Reworking a nanobody against a Pseudomonas carrier domain-containing protein

Today's target is a carrier domain-containing protein from Pseudomonas, and the binder is a nanobody. Residue numbers simply count along each chain.

Target sequence: MEDTVLKLIEEAMEAGEGTLSKEQSLDWDSIAVLTFMSLANERLDKNLSANRLNACKSVDDVIGLVTES

Starting nanobody, our first template: QVQLVESGGGLVQAGGSLRLSCAASGFTFPPVSMRWYRQAPGKEREWVAAIIVAAGRTYYADSVKGRFTISRDNAKNTVYLQMNSLKPEDTAVYYCNVLTLDEDGILQSYWGQGTQVTVSA

In silico complex, binder last:
């Protein structure tokens, strides 16, 4: 699950595969956030909160948010 | 209230083309993504294509890549599916789907009624 979420973050940000780490600070714009929400819905069947995603500061925060539901 | 109306289905011979339309209305905020699914008799509904609205990025199921094109009319909140080189296995009811944010910022999914596409050999 964690590696899957990490790859979705990379895809949403148009970052290269394997370029992000869990501890890395996350600086993504609203387009990347909305893209990630759509990918997580389609591939992981998750209905995420934009407000909570925007509050995430690291890749690990996003992983935690996806896996807690 | 969100409403989705599909149109453009019909009967076509293999190798032919159809263009589906989905008119979407009633959104409080712009849609996050607009998607097409299909369901053949006796099978589970399967995803076909998506457009992520803000990014303008499109995605396709492997079975339709190179034959189908999803597009959107920004002015009308209308999404299209251009289907070329149709095969009998493309026969299904095609559904429009929209992901949008609710007032709490959480994704909600809405479905149209479906439009029948039949591809004869």
């Amino acid at each position: 699950m964690e590696d899957t979420v990490l790859k979705l973050i990379e895809e949403a940000m148009e970052a290269g595969e394997g370029t992000l780490s869990k501890e890395q600070s996350l600086d993504w714009d609203s387009i990347a956030v909305l893209t990630f929400m759509s990918l997580a819905n389609e591939r992981l069947d998750k209905n995420l909160s934009a407000n909570r995603l925007n509050a995430c500061k690291s890749v690990d925060d996003v992983i935690g948010l996806v896996t807690e539901s | 209230q969100v409403q989705l109306v599909e149109s453009g289905g019909g009967l076509v011979q293999a190798g032919g083309s159809l263009r589906l339309s989905c008119a979407a209305s009633g959104f409080t905020f712009p849609p996050v993504s607009m998607r097409w699914y299909r369901q053949a008799p006796g099978k589970e509904r399967e995803w076909v294509a998506a457009i992520i609205v803000a990014a303008g990025r499109t995605y396709y199921a492997d079975s339709v890549k190179g034959r189908f094109t999803i597009s959107r009319d920004n002015a009308k909140n209308t999404v299209y599916l251009q289907m070329n080189s149709l095969k009998p296995e493309d026969t299904a009811v095609y559904y429009c789907n929209v992901l949008t944010l609710d007032e709490d910022g959480i994704l909600q999914s809405y479905w149209g009624q479906g439009t029948q596409v039949t591809v004869s050999a």

Everything I say about structure and binding is computed: these are presumably sensible guesses from a structure prediction model, and nothing here has been measured.

The first mutant is A55G + L107V, and it ranks about level with the template, which stays. Residue 55 is in CDR2, where Ala55 only grazes the target's Ile31 and Thr35; Gly55 has no lasting contact. In CDR3, Leu107 lies against the target's Met37 and Asn47, and its backbone hydrogen-bonds to Leu48. Val107 keeps all of that and adds Asn41, while binder Arg35 and Tyr37 lose their polar contacts with Glu42. Val is also greasy and only slightly smaller than Leu, which may be why so little changes.

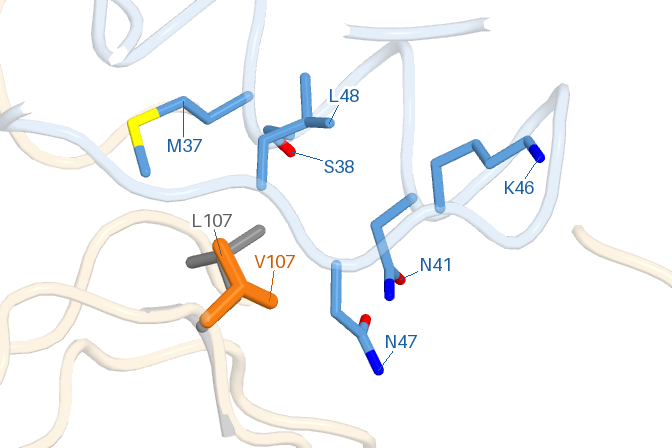
L107V in close-up, with the old side chain gray, the new one orange and target residues blue, including Met37, Asn47 and Leu48. Dashes in these pictures mark polar contacts in a single prediction; the text goes by what most predictions agree on, which may be fewer bonds.

Next comes L107W, and it ranks far worse, so the template stays. The model no longer settles on a placement for this mutant, so there are no new contacts to read. Leu107 sits snugly between Met37 and Asn47, and the likely problem is size: Trp is much bulkier than Leu or Val.

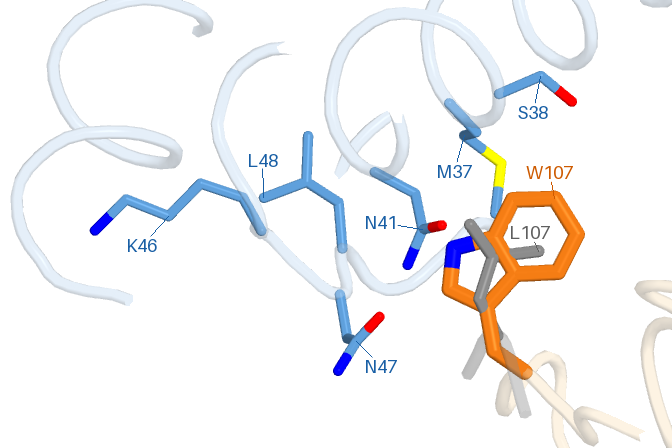
L107W in close-up, with target residues Met37, Asn41, Asn47 and Leu48 among those drawn.

Now A55M alone. Predicted binding is weaker, and the template is kept. Met55 does more than Ala55 did, resting firmly on the target's Thr35, and Trp47 gains a hydrogen bond to Glu42. Against that, Tyr37 loses its own bond to Glu42, and Arg57 loses one to the backbone of Ala12. Perhaps the longer side chain costs more in fit than it earns in contact.

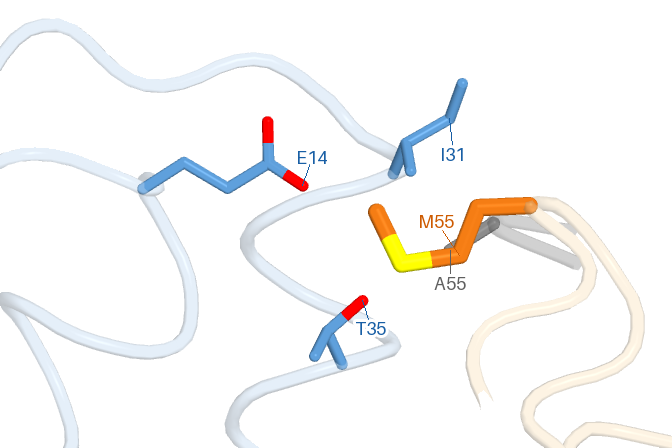
A55M in close-up, with target residues Glu14, Ile31 and Thr35.

The E103S mutant ranks about the same, and we keep the template. Residue 103 is in CDR3, but neither Glu103 nor Ser103 has a lasting contact with the target. Losing a negative charge here probably matters little because the side chain has no partner.

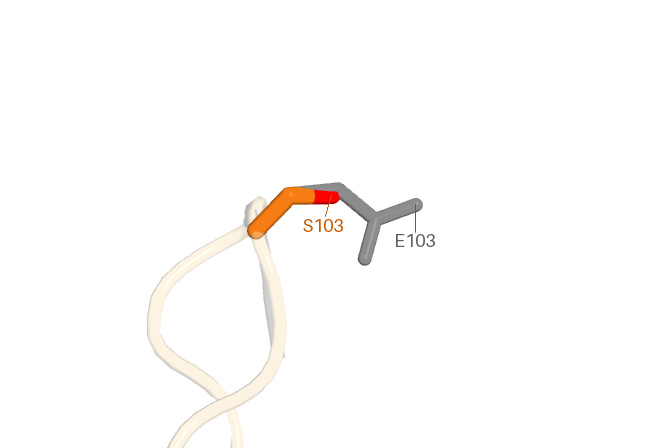
E103S in close-up, where no target residue is close enough to be drawn.

A54G + A55M puts the Met back beside a second CDR2 substitution, and the modelled interface deteriorates badly. The template stays. Ala54 grazes Ile31 and Leu34, and Gly54 only Ile31. Met55 now reaches both Glu14 and Thr35, and Ile52 and Leu101 pick up greasy contacts. The contacts therefore don't explain the drop. A55M alone did less harm, so Gly54 may add to the trouble, possibly because glycine makes a loop more flexible.

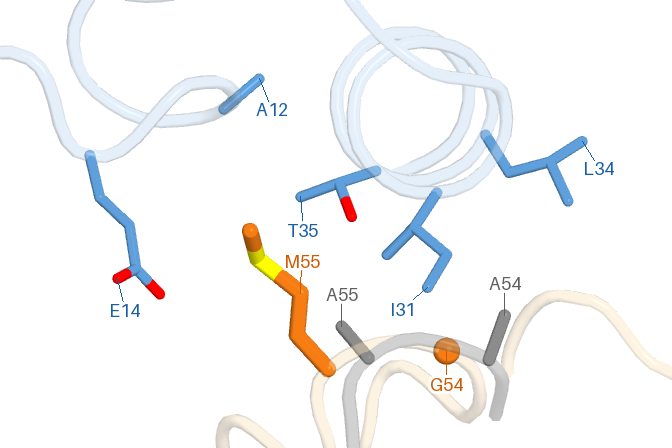
A54G and A55M in close-up, with target residues Ala12, Glu14, Ile31, Leu34 and Thr35.

With T100D + G105E, both in CDR3, there is no real change in rank, and the template holds. Residue 100 has no lasting contact before or after. Gly105 offers its backbone to the backbone of Ala50, and Glu105 keeps that hydrogen bond while its side chain leans on Asn51. A bond made by the backbone can survive a change of side chain, which may be why this one is tolerated.

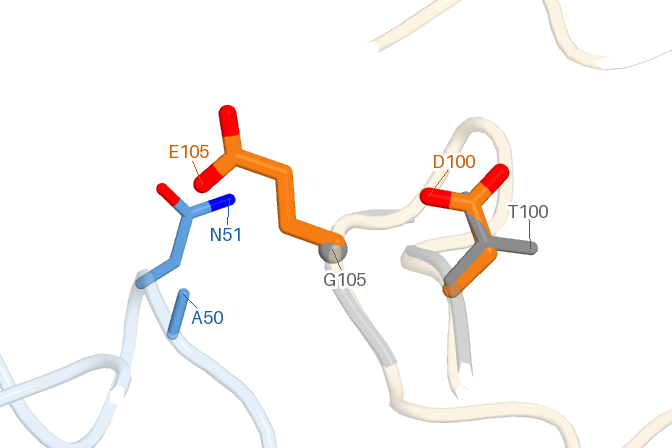
T100D and G105E in close-up, with target residues Ala50 and Asn51.

Y59H ranks better, and it becomes the new template. Tyr59, in CDR2, rests on the target's Leu39. His59 still does, and it also lies against Glu42 and hydrogen-bonds to it. Around it, Trp47 gains a bond to Glu42, while Arg35 and Tyr37 let go of that same residue. Histidine is polar and can carry a positive charge, so it plausibly suits an acidic neighbour.

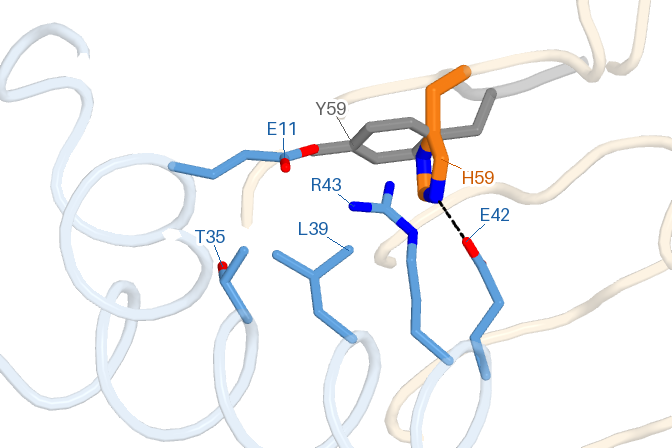
Y59H in close-up, with target residues Glu11, Thr35, Leu39, Glu42 and Arg43.

On that template we try M34Y + H59Y, which returns residue 59 to Tyr. The mutant ranks lower, and the His59 template stays. Residue 34, in CDR1, has no lasting target contact either way. Tyr59 keeps Leu39 and bonds to Glu11, but the link from residue 59 to Glu42 is gone. Arg35 and Tyr37 take up Glu42 again, while Leu107 loses Asn47 and its backbone bond to Leu48. Losing the histidine's polar match to Glu42 may contribute, though the pair doesn't separate the two substitutions.

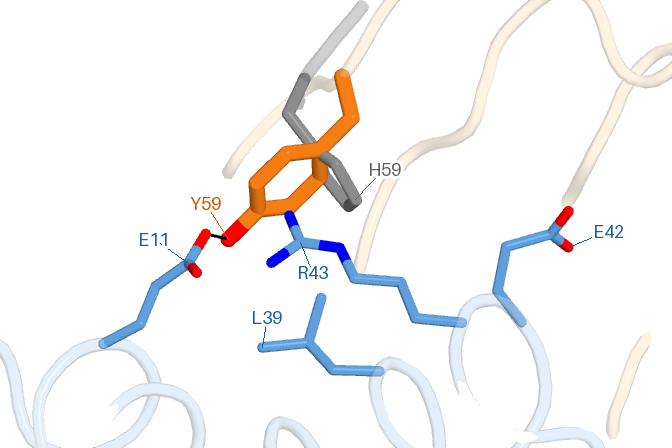
H59Y in close-up, with target residues Glu11, Leu39, Glu42 and Arg43.

M34Y returns in the next mutant, M34Y + L107V, this time with His59 left in place. Predicted binding is stronger, and this is our new template. Yet the listed contacts hardly move: Tyr34 still has no lasting contact, and Val107 keeps Met37, Asn47 and the backbone bond to Leu48. So the contacts don't explain the gain, and we can't say which substitution brings it.

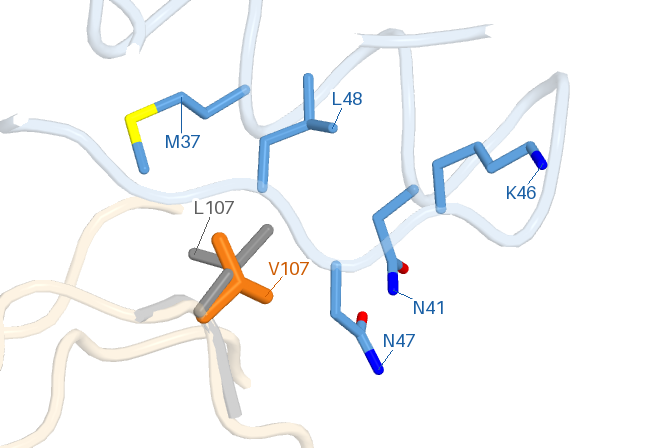
L107V in close-up on the His59 background, with target residues Met37, Asn41, Lys46, Asn47 and Leu48.

A55S + L101F comes next. The modelled interface improves, and both substitutions are carried forward. Ser55 merely brushes Ile31, much as Ala55 did. In CDR3, Leu101 had only glancing contact with Leu34, Met37 and Ala50, whereas Phe101 presses firmly against all three. Nearby, Ile106 reaches Asn47 and Gln108 hydrogen-bonds to it, while His59 keeps its bond to Glu42 but no longer lies against it. A large aromatic ring on a greasy patch is a plausible source of the gain, though Ser55 came along with it.

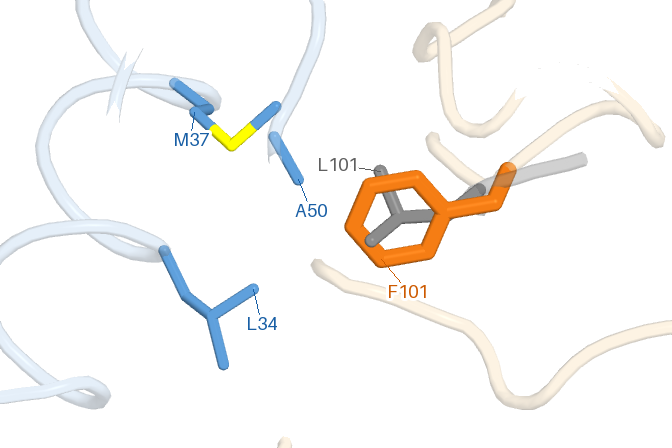
L101F in close-up, with target residues Leu34, Met37 and Ala50.

V32Y + Q108I ranks far worse, and the template stays. In CDR1, Val32 rests on Leu34, and Tyr32 covers Met37 as well. Arg35 also gains a salt bridge with Glu42. But Ile108 cannot replace the side-chain hydrogen bond from Gln108 to Asn47, and Trp47 loses Glu42, Phe101 loses Ala50, and the Gly105 backbone bond to Ala50 breaks. Swapping a polar side chain for a greasy one beside Asn47 may be part of the cost, but the two substitutions aren't separated.

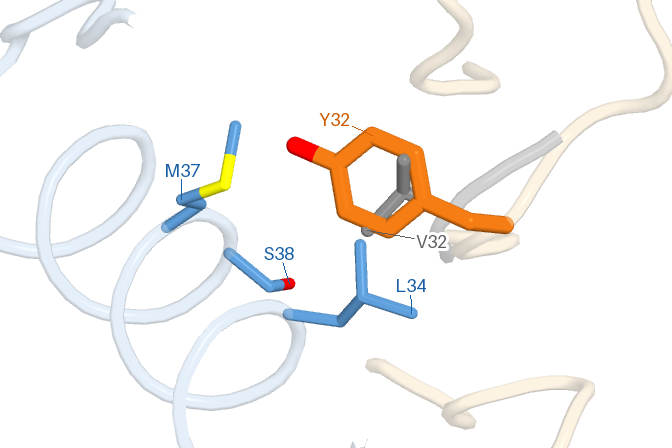
V32Y in close-up, with target residues Leu34, Met37 and Ser38.

With R35N + L99D, predicted binding is much weaker, and we keep the template. There, Arg35 in CDR1 hydrogen-bonds to Asn41, and Leu99 in CDR3 rests on Ser38 and Asn41. The model finds no reliable placement for the mutant. One likely factor is that Asp99 puts a negative charge where a greasy side chain was, in a region that already holds Glu42.

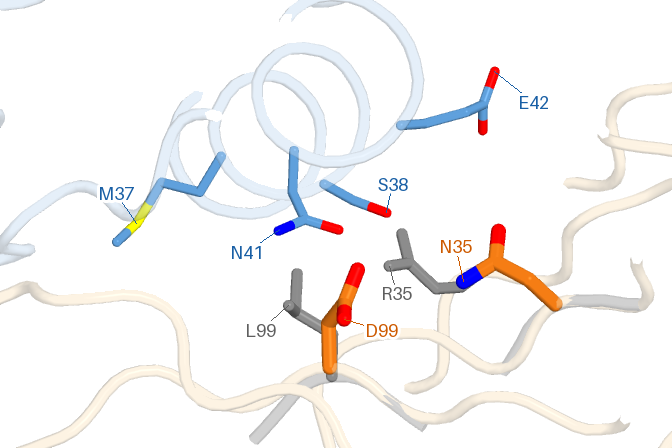
R35N and L99D laid onto the earlier design's pose, with target residues Met37, Ser38, Asn41 and Glu42.

S55L goes back to CDR2, and it ranks worse. The template stays. Leu55 rests properly on Ile31, where Ser55 only brushed it, and Arg35 gains a hydrogen bond to the backbone of Ser38. More contact, then, but a lower rank. As with Met55, bulk seems unwelcome here.

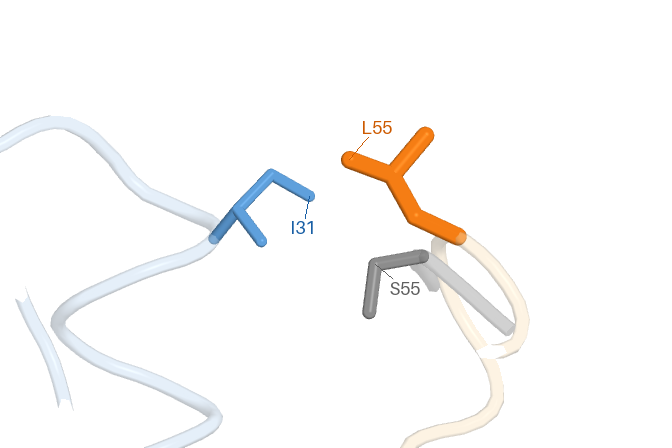
S55L in close-up, with target residue Ile31.

I106V, in CDR3, leaves the ranking essentially unchanged, so the template stays. Ile106 lies against Asn47 and Ser49, and so does Val106. The two side chains are close in size and equally greasy, which probably accounts for the tie.

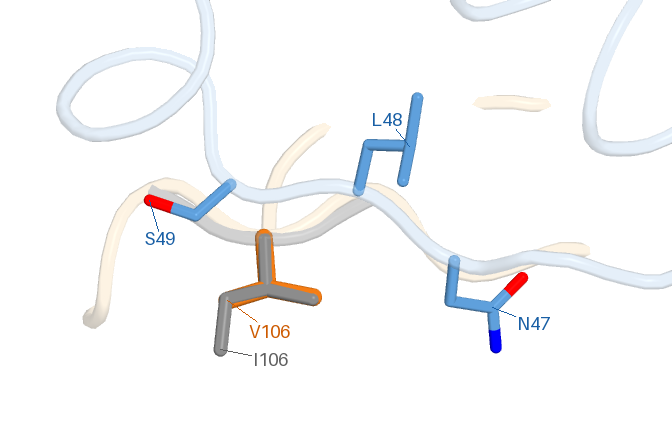
I106V in close-up, with target residues Asn47, Leu48 and Ser49.

S33P + S109T ranks far worse, and the template is kept. Ser33, in CDR1, hydrogen-bonds to the target's Ser38, while Ser109 only skims Asn41. The mutant has no dependable placement. Proline has no hydroxyl to make the Ser33 bond, which may matter, although Thr109 changes at the same time.

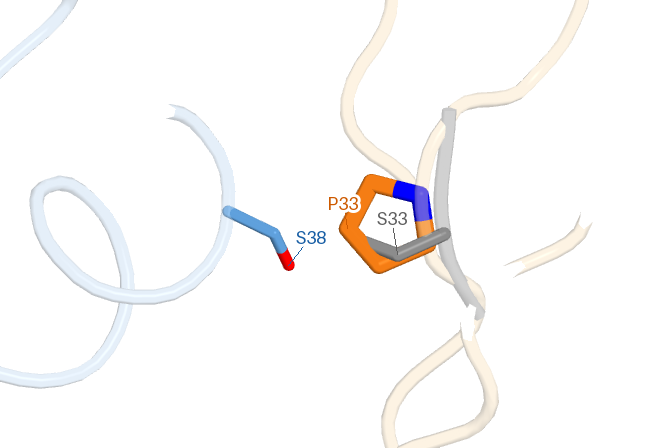
S33P laid onto the earlier design's pose, with target residue Ser38.

I106E revisits residue 106, and the modelled interface deteriorates. The template stays. Glu106 just skims Ser49 and loses Asn47. The backbone bonds from Gly105 to Ala50 and from Val107 to Leu48 disappear, as does Trp47's bond to Glu42, although Arg35 gains a salt bridge there. A charged side chain is probably a poor stand-in for greasy contact here.

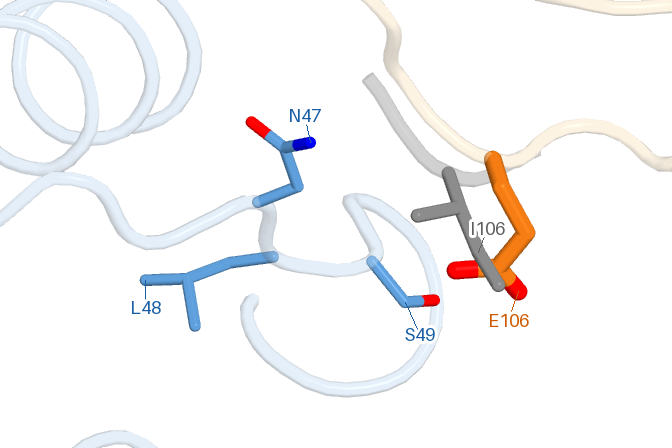
I106E in close-up, with target residues Asn47, Leu48 and Ser49.

R35Q + L99Y changes the Arg35 and Leu99 pair once more, and it ranks far worse. The template stands. Again the model can't place the mutant with confidence. Gln35 is polar but lacks arginine's charge, and Tyr99 is larger than Leu99. Either could hurt, and the pair doesn't tell us which.

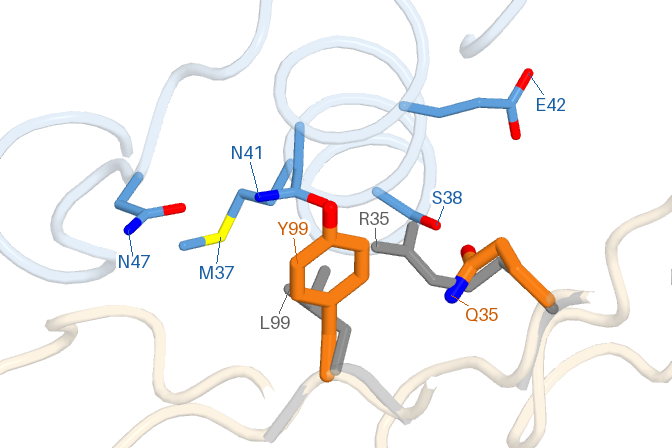
R35Q and L99Y laid onto the earlier design's pose, with target residues Met37, Ser38, Asn41, Glu42 and Asn47.

That was the last mutant. The best design is the template carrying M34Y, A55S, Y59H, L101F and L107V, and it ranks far better than the starting nanobody.

Final design: QVQLVESGGGLVQAGGSLRLSCAASGFTFPPVSYRWYRQAPGKEREWVAAIIVASGRTHYADSVKGRFTISRDNAKNTVYLQMNSLKPEDTAVYYCNVLTFDEDGIVQSYWGQGTQVTVSA

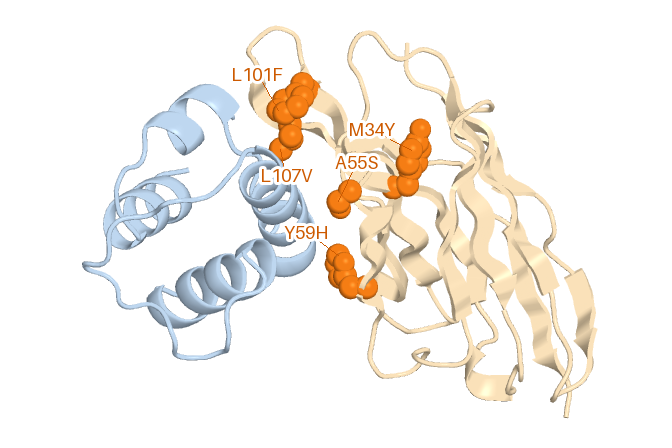
The whole final complex, with the target pale blue, the binder pale orange and the side chains that differ from the start as orange spheres.

So what does this target want from a binder? The predictions favor greasy CDR3 side chains of the right size over the patch around Leu34, Met37 and Ala50. Phe suits position 101, though it was tested only with Ser55. Position 107 takes Leu or Val but not Trp, and position 106 takes Ile or Val but not Glu.

Around the acidic Glu42, they favor His over Tyr at position 59. Arg57, never changed, holds Glu14 with a salt bridge throughout the final interface. Arg35 and Leu99 look worth keeping together, since both double replacements fail badly, but neither was tested alone. Ser33 and Gln108 also make polar contacts worth protecting, with the same caution.

At position 55, keep the side chain small: Met and Leu both rank worse, even while touching more of the target. That is the broader lesson: an added contact is no guarantee of stronger predicted binding.